# A minibinder interface on a DUF2441 domain-containing protein

A tryptophan sat in a helix at the binding site, with two phenylalanines a turn further along. The target was a DUF2441 domain-containing protein from Bacillota, possibly a single domain of it. The binder was a 63-residue minibinder with an N-terminal loop followed by three helices.

Target sequence: MNQLNYIKEEATVYHVVTERPMYEGQSIVFDDEHHNSVYHRVMTCKRILAGENVTGDLADFIRTDLDKWSKVTYRELSLEKVRKEEFPQYPSRMACLYTSQTLNEAKQWAKFFEEIGRNVFSIVKLKVNGSIFSGDACNCFDGVSEESVNDLKSRNYWRIARLYDNPVIETLVNGEILVDKIIEEYR

Starting binder sequence: MFLDDDDSDVSKESFEKALRKQYKKAKKGDKKKVLSFFKMAANFYGMSEEFLKLSKKVKKEFD

Co-folded model of the target and the binder:
């Protein structure tokens, strides 16, 4: 357990804004009642895999590559299950914002997003009153239907297992999040 | 929100094109970092097996 990845007080982190513009003074909340888009994609895919007739734009999007999204769904369900059972002090990946602890890390992420064709609006500095977890994003995996296989890999994620020489750090934050400052604008 | 933008999905073709471009461009000492970022993206998008194949291909082509 790496206790440096757990914060009980206000913290400063950086976020690369890719889906919609953010504005200074904006307030964001993630907790058991406020979920992110990962949650909605995972839960919709779970319903599809269970044989439900789910309709709408998100369901249509998932069906364009159900094999890929099922691997993501199996992984995220396992990560959340293991988190609740063994690492409840850490933010849920389905109720968090994905950030960087330093501006330099955020700039590396922004450059990467542009290289793969994602729109980047800005980098923002955030003030966070909640929990924090910094892990190696390379420890994420393709989920399979065999739950025990996924759970072993999920424990490696939450334990920050040193599986790779060049980790890519992602910092999950939850609770009350304030957009303190727009540091850079790309649009 | 790195992972929650549905309309920014990465196709296998777009992923390969980006990986090839960045791997070729990167200085020798930076190539491993490029692979780590693309491994992370592949893992996130459920394309870990595709990444393994592509990484071998780009190393063979550009190393």
């Amino acid at each position: 357990m790496n206790q440096l990845n757990y914060i009980k007080e206000e913290a400063t982190v950086y976020h690369v804004v890719t889906e919609r513009p953010m504005y200074e003074g904006q307030s964001i909340v993630f907790d058991d009642e406020h979920h992110n888009s990962v949650y909605h994609r995972v839960m919709t895919c779970k319903r599809i895999l269970a044989g439900e007739n789910v309709t709408g734009d998100l369901a249509d999007f998932i069906r364009t590559d159900l094999d890929k999204w099922s691997k993501v769904t199996y992984r995220e369900l396992s990560l959340e299950k293991v988190r609740k059972e063994e690492f409840p002090q850490y933010p849920s990946r389905m109720a968090c914002l994905y950030t960087s602890q330093t501006l330099n890390e955020a700039k590396q992420w922004a450059k990467f997003f542009e290289e793969i064709g994602r729109n980047v609006f800005s980098i923002v500095k955030l003030k966070v009153n909640g929990s924090i977890f910094s892990g190696d994003a390379c420890n994420c995996f393709d989920g399979v239907s065999e739950e025990s296989v996924n759970d072993l890999k999920s424990r490696n994620y939450w334990r920050i297992a040193r599986l790779y020489d060049n980790p890519v750090i992602e910092t999950l934050v939850n609770g009350e999040i304030l957009v303190d400052k727009i540091i850079e604008e790309y649009r | 929100m790195f992972l929650d933008d549905d309309d920014s999905d990465v196709s296998k073709e777009s992923f390969e094109k980006a990986l090839r471009k960045q791997y070729k461009k990167a200085k020798k000492g930076d190539k491993k970092k490029v692979l780590s970022f693309f491994k992370m993206a592949a893992n996130f998008y459920g394309m870990s097996e595709e990444f393994l194949k592509l990484s071998k291909k780009v190393k063979k082509e550009f190393d």

Nothing here was measured: the structures were predicted by a model, and every effect on binding came from its assessment of the interface. Each variant was built on and compared with the parent, meaning the best design at that point. All changes were in the binder.

## The middle of helix 2 and the N-terminal loop

Variant 1 combined F37M and Y45L in helix 2. F37 had rested against target Q108, W109, F112 and V168, while Y45 had only grazed target K68, W69, V72 and R118. Predicted affinity was essentially unchanged, and the parent was kept. M37 retained all its partners except Q108, and L45 still brushed target K68 and V72. A flexible methionine could apparently cover much of the same hydrophobic surface as the ring, although the two changes may have offset each other.

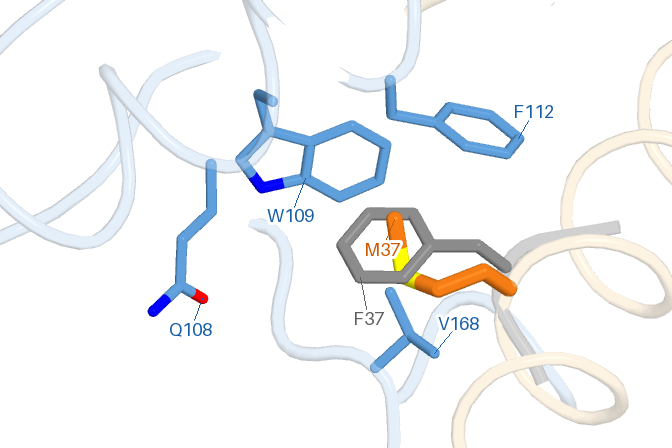
F37M beside target Q108, W109, F112 and V168, with the old side chain gray, the new one orange and target residues blue. In every panel, a dashed line is a polar contact in that particular model; a bond that most other predictions lack is treated as absent in the text.

Variant 2 carried D4N in the loop and A42Q in helix 2. D4 had lain against target S37 and made a backbone hydrogen bond to it, close to the like charge of target E19. A42 had scarcely reached target D142. The pair was predicted to diminish binding. The binder could not be placed reliably, so no contacts explained the result, and any relief of repulsion from E19 evidently did not make up the loss.

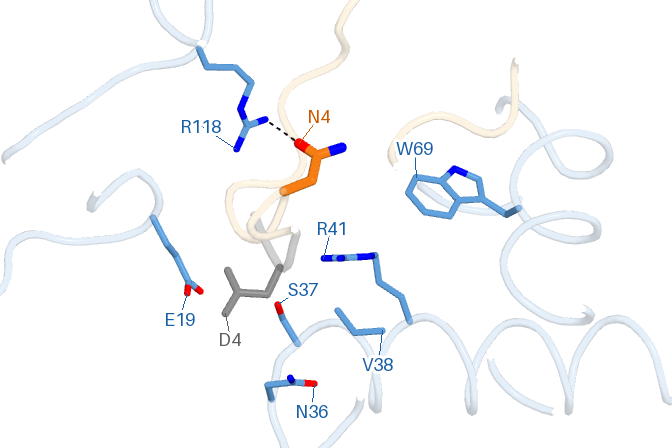
D4N with target E19, S37, R41 and R118.

Variant 3 paired L3V with G46D, in the turn after helix 2. L3 had made faint contact with target V38, R41 and R118, and G46 with target K68, K71, V72 and D142. Predicted affinity was far lower, and no dependable arrangement of the complex emerged. Glycine allows backbone angles that other residues resist, so aspartate may have strained the turn or repelled target D142, but the role of V3 could not be separated.

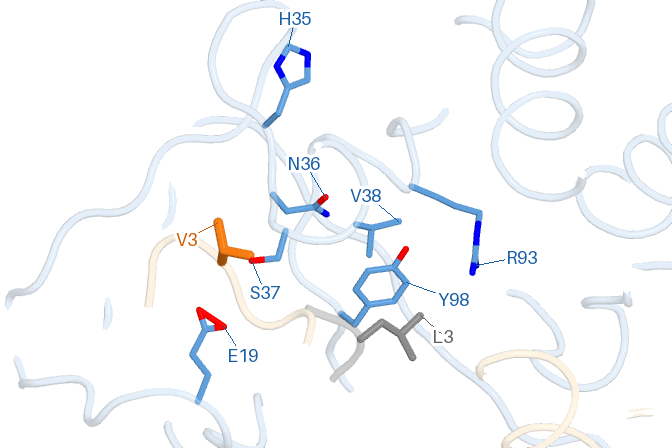
L3V overlaid on the parent's pose, near target S37, V38, R93 and Y98.

Variant 4 introduced D9E and F37Y. Loop residue D9 had leaned on target F61 and formed a salt bridge with target K68, while F37 had occupied the patch around target W109 and F112. These changes were predicted to diminish binding. E9 kept F61 but lost the salt bridge. Y37 hydrogen-bonded to target Q108 and stayed on both aromatics, but left target V168. The longer acid may have misplaced its charge, or the hydroxyl may have drawn the ring out of position.

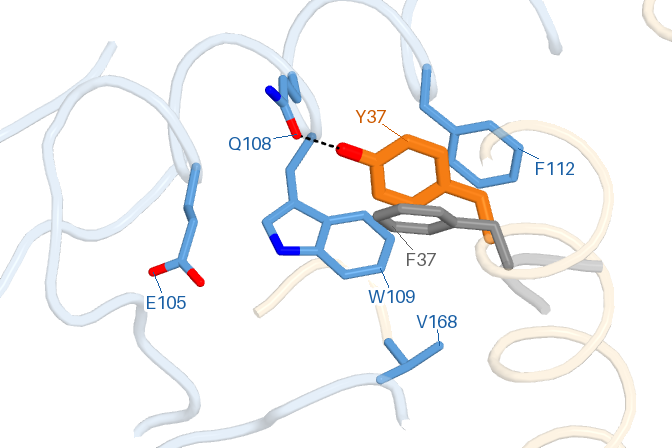
F37Y among target Q108, W109, F112 and V168.

## Helix 2 and the turn into helix 3

Variant 5 made the single change F44L, where the binder had formed a backbone hydrogen bond to target R75. Predicted binding stayed about level, and the change was not adopted. L44 lay against target C140 without that bond. Elsewhere, binder V10 reached target I116 and binder S8 left target R118. The aromatic ring seemed dispensable here, at least with another hydrophobic side chain in its place.

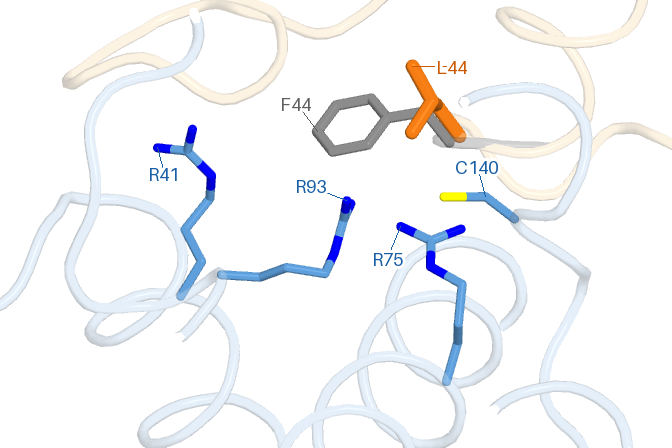
F44L with target R41, R75, R93 and C140.

Variant 6 joined S8D to G46F. S8 had touched and hydrogen-bonded to target R118, and G46 had skimmed target K68, K71, V72 and D142. Predicted affinity was lower. D8 formed a salt bridge with R118 and F46 pressed against the residues that glycine had skimmed, but the binder shifted. Its D9 lost the bridge to target K68, its F38 left target I116, and its M40 left target F112. Bulk in the turn may have levered the binder away from established contacts.

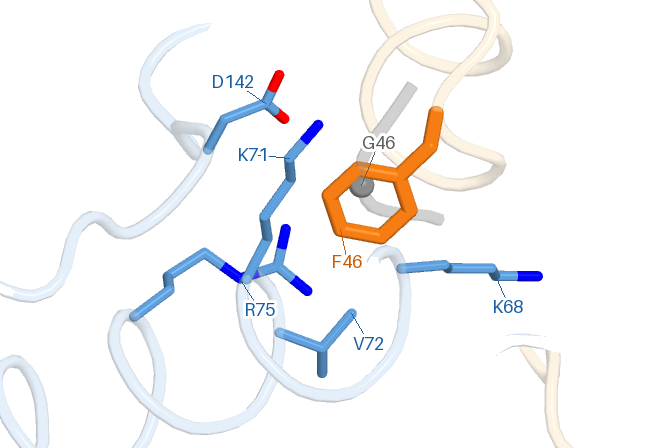
G46F facing target K68, K71, V72 and D142.

Variant 7 combined K32Y in helix 2 with M47H at the start of helix 3. K32 had hardly touched target N166, whereas M47 had lain on target K68 and made a backbone hydrogen bond to target D142. The combination was predicted to diminish binding. Y32 remained peripheral, H47 held no consistent contact, and neighboring S48 lost its backbone bond to D142. The more polar histidine may have unseated the start of helix 3.

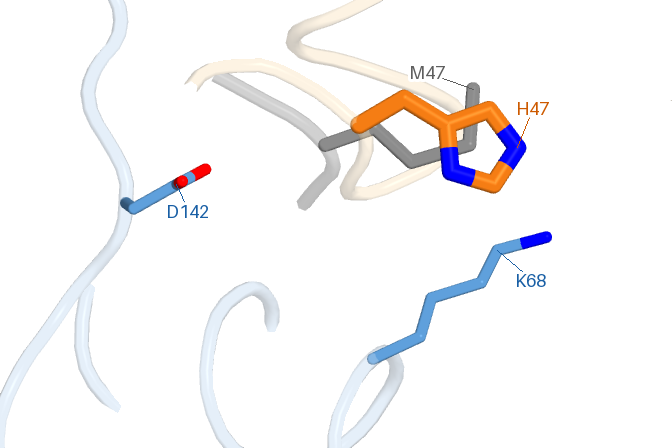
M47H beside target K68 and D142.

Variant 8 tested M40F alone, at a helix 2 residue nestled among target W109, F112 and A137. Affinity was predicted to be lower. F40 kept W109 and A137 but lost F112, and a new salt bridge from binder D6 to target R118 did not compensate. This recess probably suited a side chain that could bend better than a rigid ring.

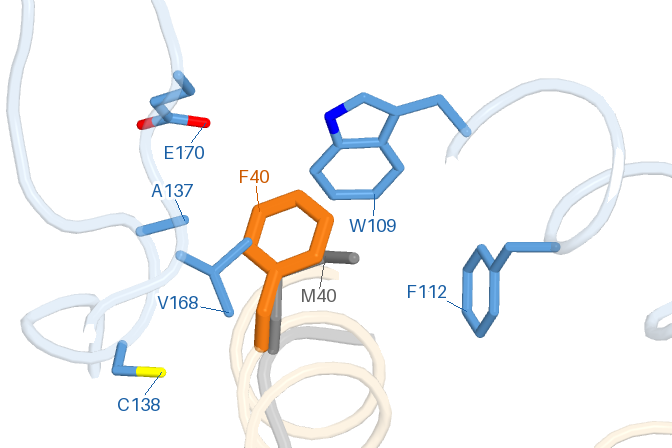
M40F among target W109, F112, A137 and V168.

## The loop's outer edge and the faces of helices 1 and 2

Variant 9 made the change D7F at a loop position that had no consistent target partner. It was predicted to boost binding, and this design became the parent. F7 settled against target D57, L58 and F61, while binder D6 gained contact with target S37 and binder S8 lost its hydrogen bond to target R118. The ring likely gave the loop an anchor by covering leucine and phenylalanine surface that a charged aspartate was ill suited to use.

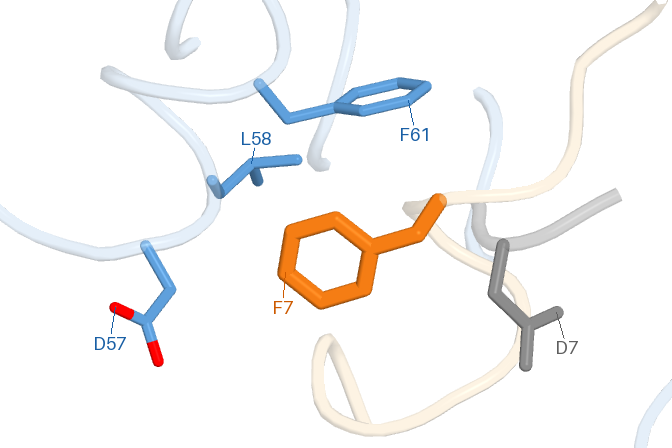
D7F with target D57, L58 and F61.

Variant 10 placed Q22Y in helix 1, where glutamine had rested on target E115. Predicted affinity was lower than the parent's. Y22 kept that contact and added a hydrogen bond, and binder K21 formed a salt bridge with the same glutamate, though binder D6 left target S37. The contacts, mostly gains, did not explain the decline.

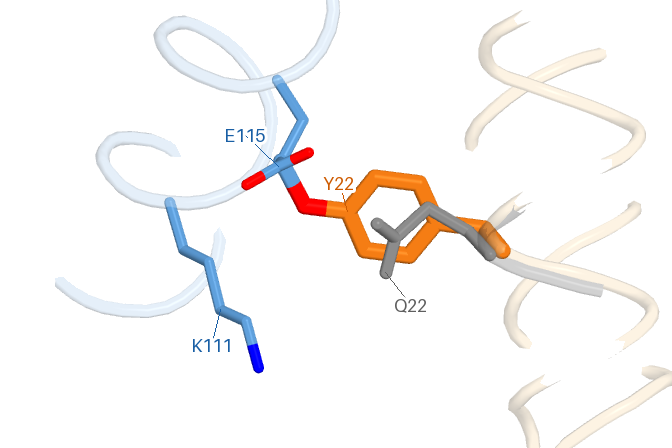
Q22Y beside target K111 and E115.

Variant 11 brought F38N and N43R into helix 2. F38 had covered target F112 and I116. N43 had sat against target C140, hydrogen-bonding to the backbone of target C138 and C140 and, through its own backbone, to target R75. The changes were predicted to diminish binding sharply, and the binder's position became uncertain. Either the loss of a hydrophobic ring or the replacement of a compact amide by a long cation could have been responsible.

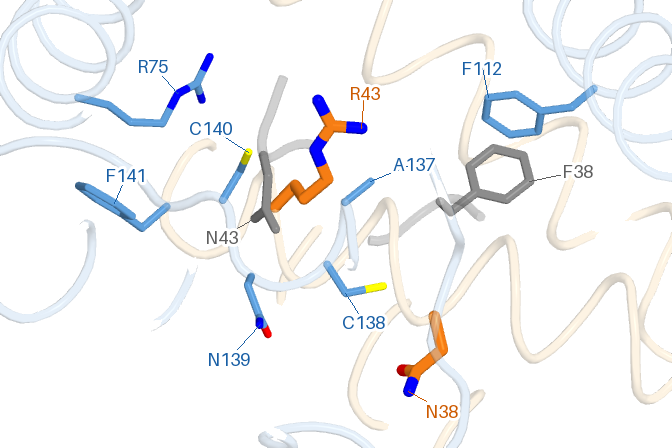
N43R and F38N overlaid on the parent's pose, with target R75, F112, C138 and C140.

Variant 12 carried F7Q and E49S. F7 had contacted target D57, L58 and F61, and E49 in helix 3 had only brushed target D142. Predicted affinity was much lower. Q7 retained F61 alone, S49 remained marginal, and binder S48 no longer lay snugly against D142. Loss of the loop's hydrophobic anchor was the likeliest cause, though S49 may have contributed.

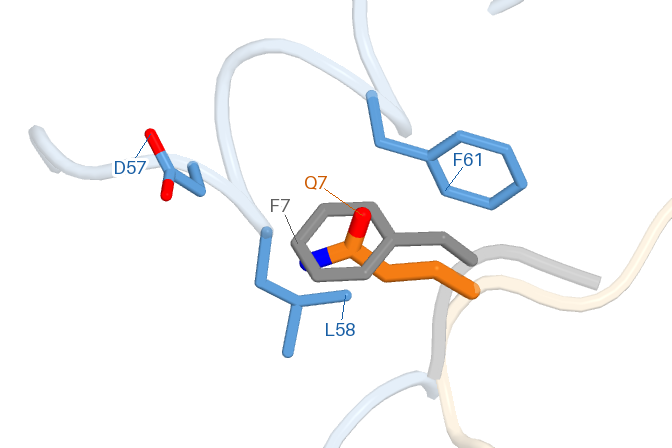
F7Q facing target D57, L58 and F61.

Variant 13 combined F7Y, at the same loop anchor, with F37L, where the parent's ring had touched target W109, F112 and V168. Together they were predicted to diminish binding. Y7 held only target F61, and L37 lost W109. An added hydroxyl may have fitted poorly near target L58, and leucine may have lacked the reach of phenylalanine or methionine, but neither change was tested alone.

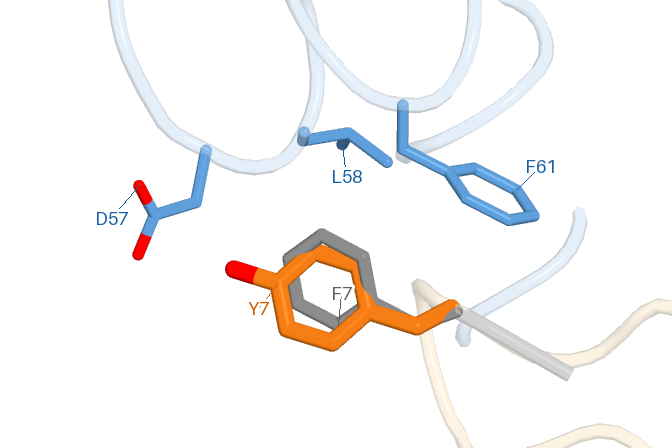
F7Y beside target D57, L58 and F61.

## The surfaces around target F112, K68 and R41

Variant 14 paired F38Y with G46D. F38 had lain on target F112 and I116, and G46 had passed lightly over target K68, K71, V72 and D142. Predicted affinity was far lower, with no trustworthy placement of the binder. Both variants containing G46D behaved this way, which cast suspicion on the aspartate without clearing Y38.

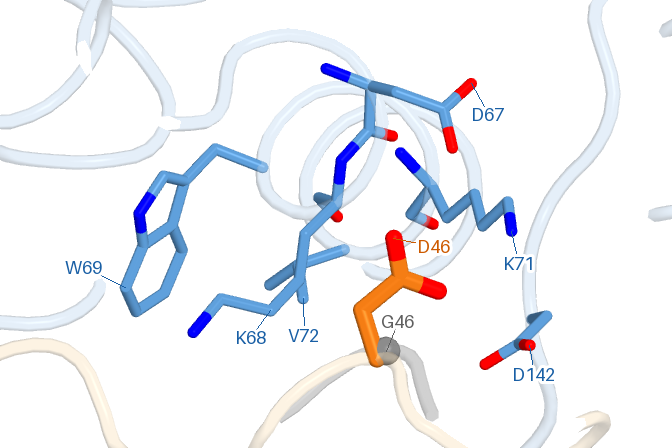
G46D overlaid on the parent's pose, near target K68, K71, V72 and D142.

Variant 15 made the changes F38L and Y45F. In the parent, F38 had spanned target F112 and I116, and Y45 had hydrogen-bonded to target R118. The pair was predicted to diminish binding greatly. L38 reached only F112, and F45, lacking the hydroxyl, made only glancing contacts. Binder F7 also lost target F61, and binder M40 lost target F112. The smaller residue at 38 may have loosened the wider interface, though the share of each change remained unknown.

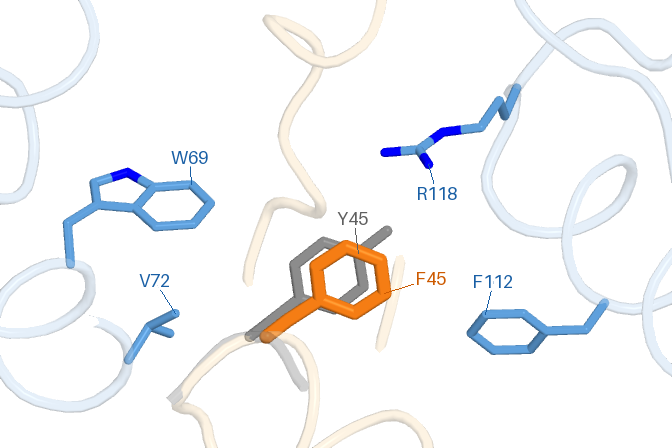
Y45F among target W69, V72, F112 and R118.

Variant 16 altered the loop with F2P and D6E. In this parent, F2 had merely grazed target L58, while D6 had touched target S37 and L58 and made a backbone hydrogen bond to target R41. Predicted affinity was far higher, and both changes were carried forward. P2 had no persistent partner, and E6 kept L58 and the R41 bond. New backbone hydrogen bonds linked binder S8 to target R41 and binder V10 to target K68, while binder Y45 lost its bond to target R118. Proline may have restricted the loop to a shape that presented its backbone better, but its effect was not isolated from that of E6.

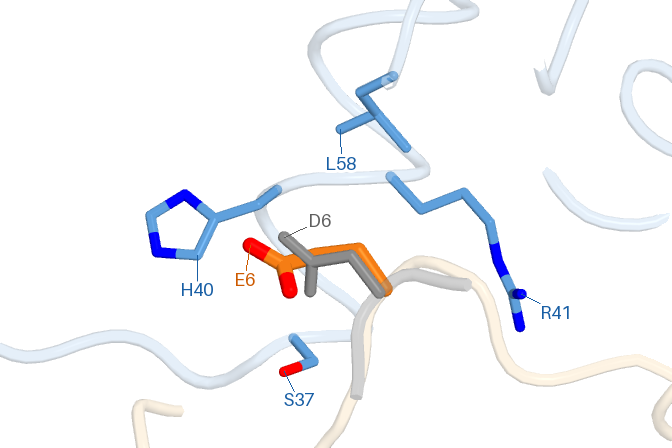
D6E with target S37, H40, R41 and L58.

Variant 17 altered helix 2 with K39R and A41V. K39 had lain along target C138 and Y164, and A41 against target F112. The changes were predicted to boost binding, and both were kept. Each new residue retained its predecessor's partners. Binder Y45 gained contact with target K68, while binder M40 and S48 eased away from target F112 and D142, respectively. Arginine's flat guanidinium group may have suited the tyrosine ring, or valine may have filled more space beside F112, but the contacts did not settle the matter.

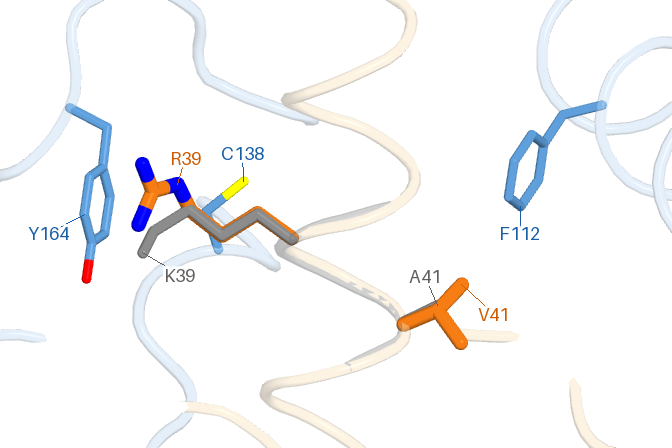
K39R and A41V with target F112, C138 and Y164.

## The interface as a whole

Variant 17 was the best design overall. It carried F2P, D6E, D7F, K39R and A41V, had a confidently modelled interface, and showed far higher predicted affinity than the starting binder.

Final binder sequence: MPLDDEFSDVSKESFEKALRKQYKKAKKGDKKKVLSFFRMVANFYGMSEEFLKLSKKVKKEFD

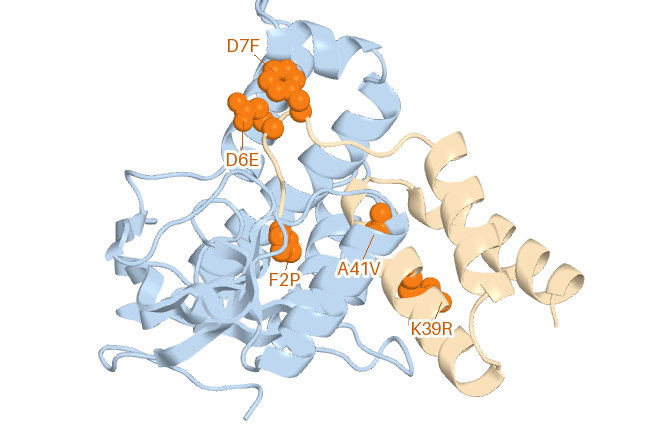
The whole final complex, with the target pale blue, the binder pale orange and side chains that differ from the start shown as orange spheres.

The predictions favored a hydrophobic face on helix 2 against target W109, F112, I116 and V168. That meant phenylalanine at binder positions 37 and 38, flexible methionine at 40, and valine at 41 alongside arginine at 39. Methionine at 37 with leucine at 45 was tolerated, as was leucine at 44. Beside this face, binder N43 bonded to the backbone of target C138 and C140, and G46 led into helix 3, whose first residues bonded to target D142.

In the loop, the predictions favored phenylalanine at 7 against target L58 and F61, the only gain traced to a single change. They also favored proline at 2 together with glutamate at 6, backbone bonds to target R41 and K68, and aspartate at 9 bridging to K68. Binder P2 lay on target Y98, W109 and F113 in the final model but not when first introduced, so that placement was less certain.

The changes predicted to be best avoided were phenylalanine at 40 and tyrosine at 22. Paired changes also argued against aspartate or bulk at 46, replacing F38, N43 or M47, and more polar residues at 7. Added hydrogen bonds and salt bridges did not reliably raise predicted affinity, particularly when existing hydrophobic contacts were lost.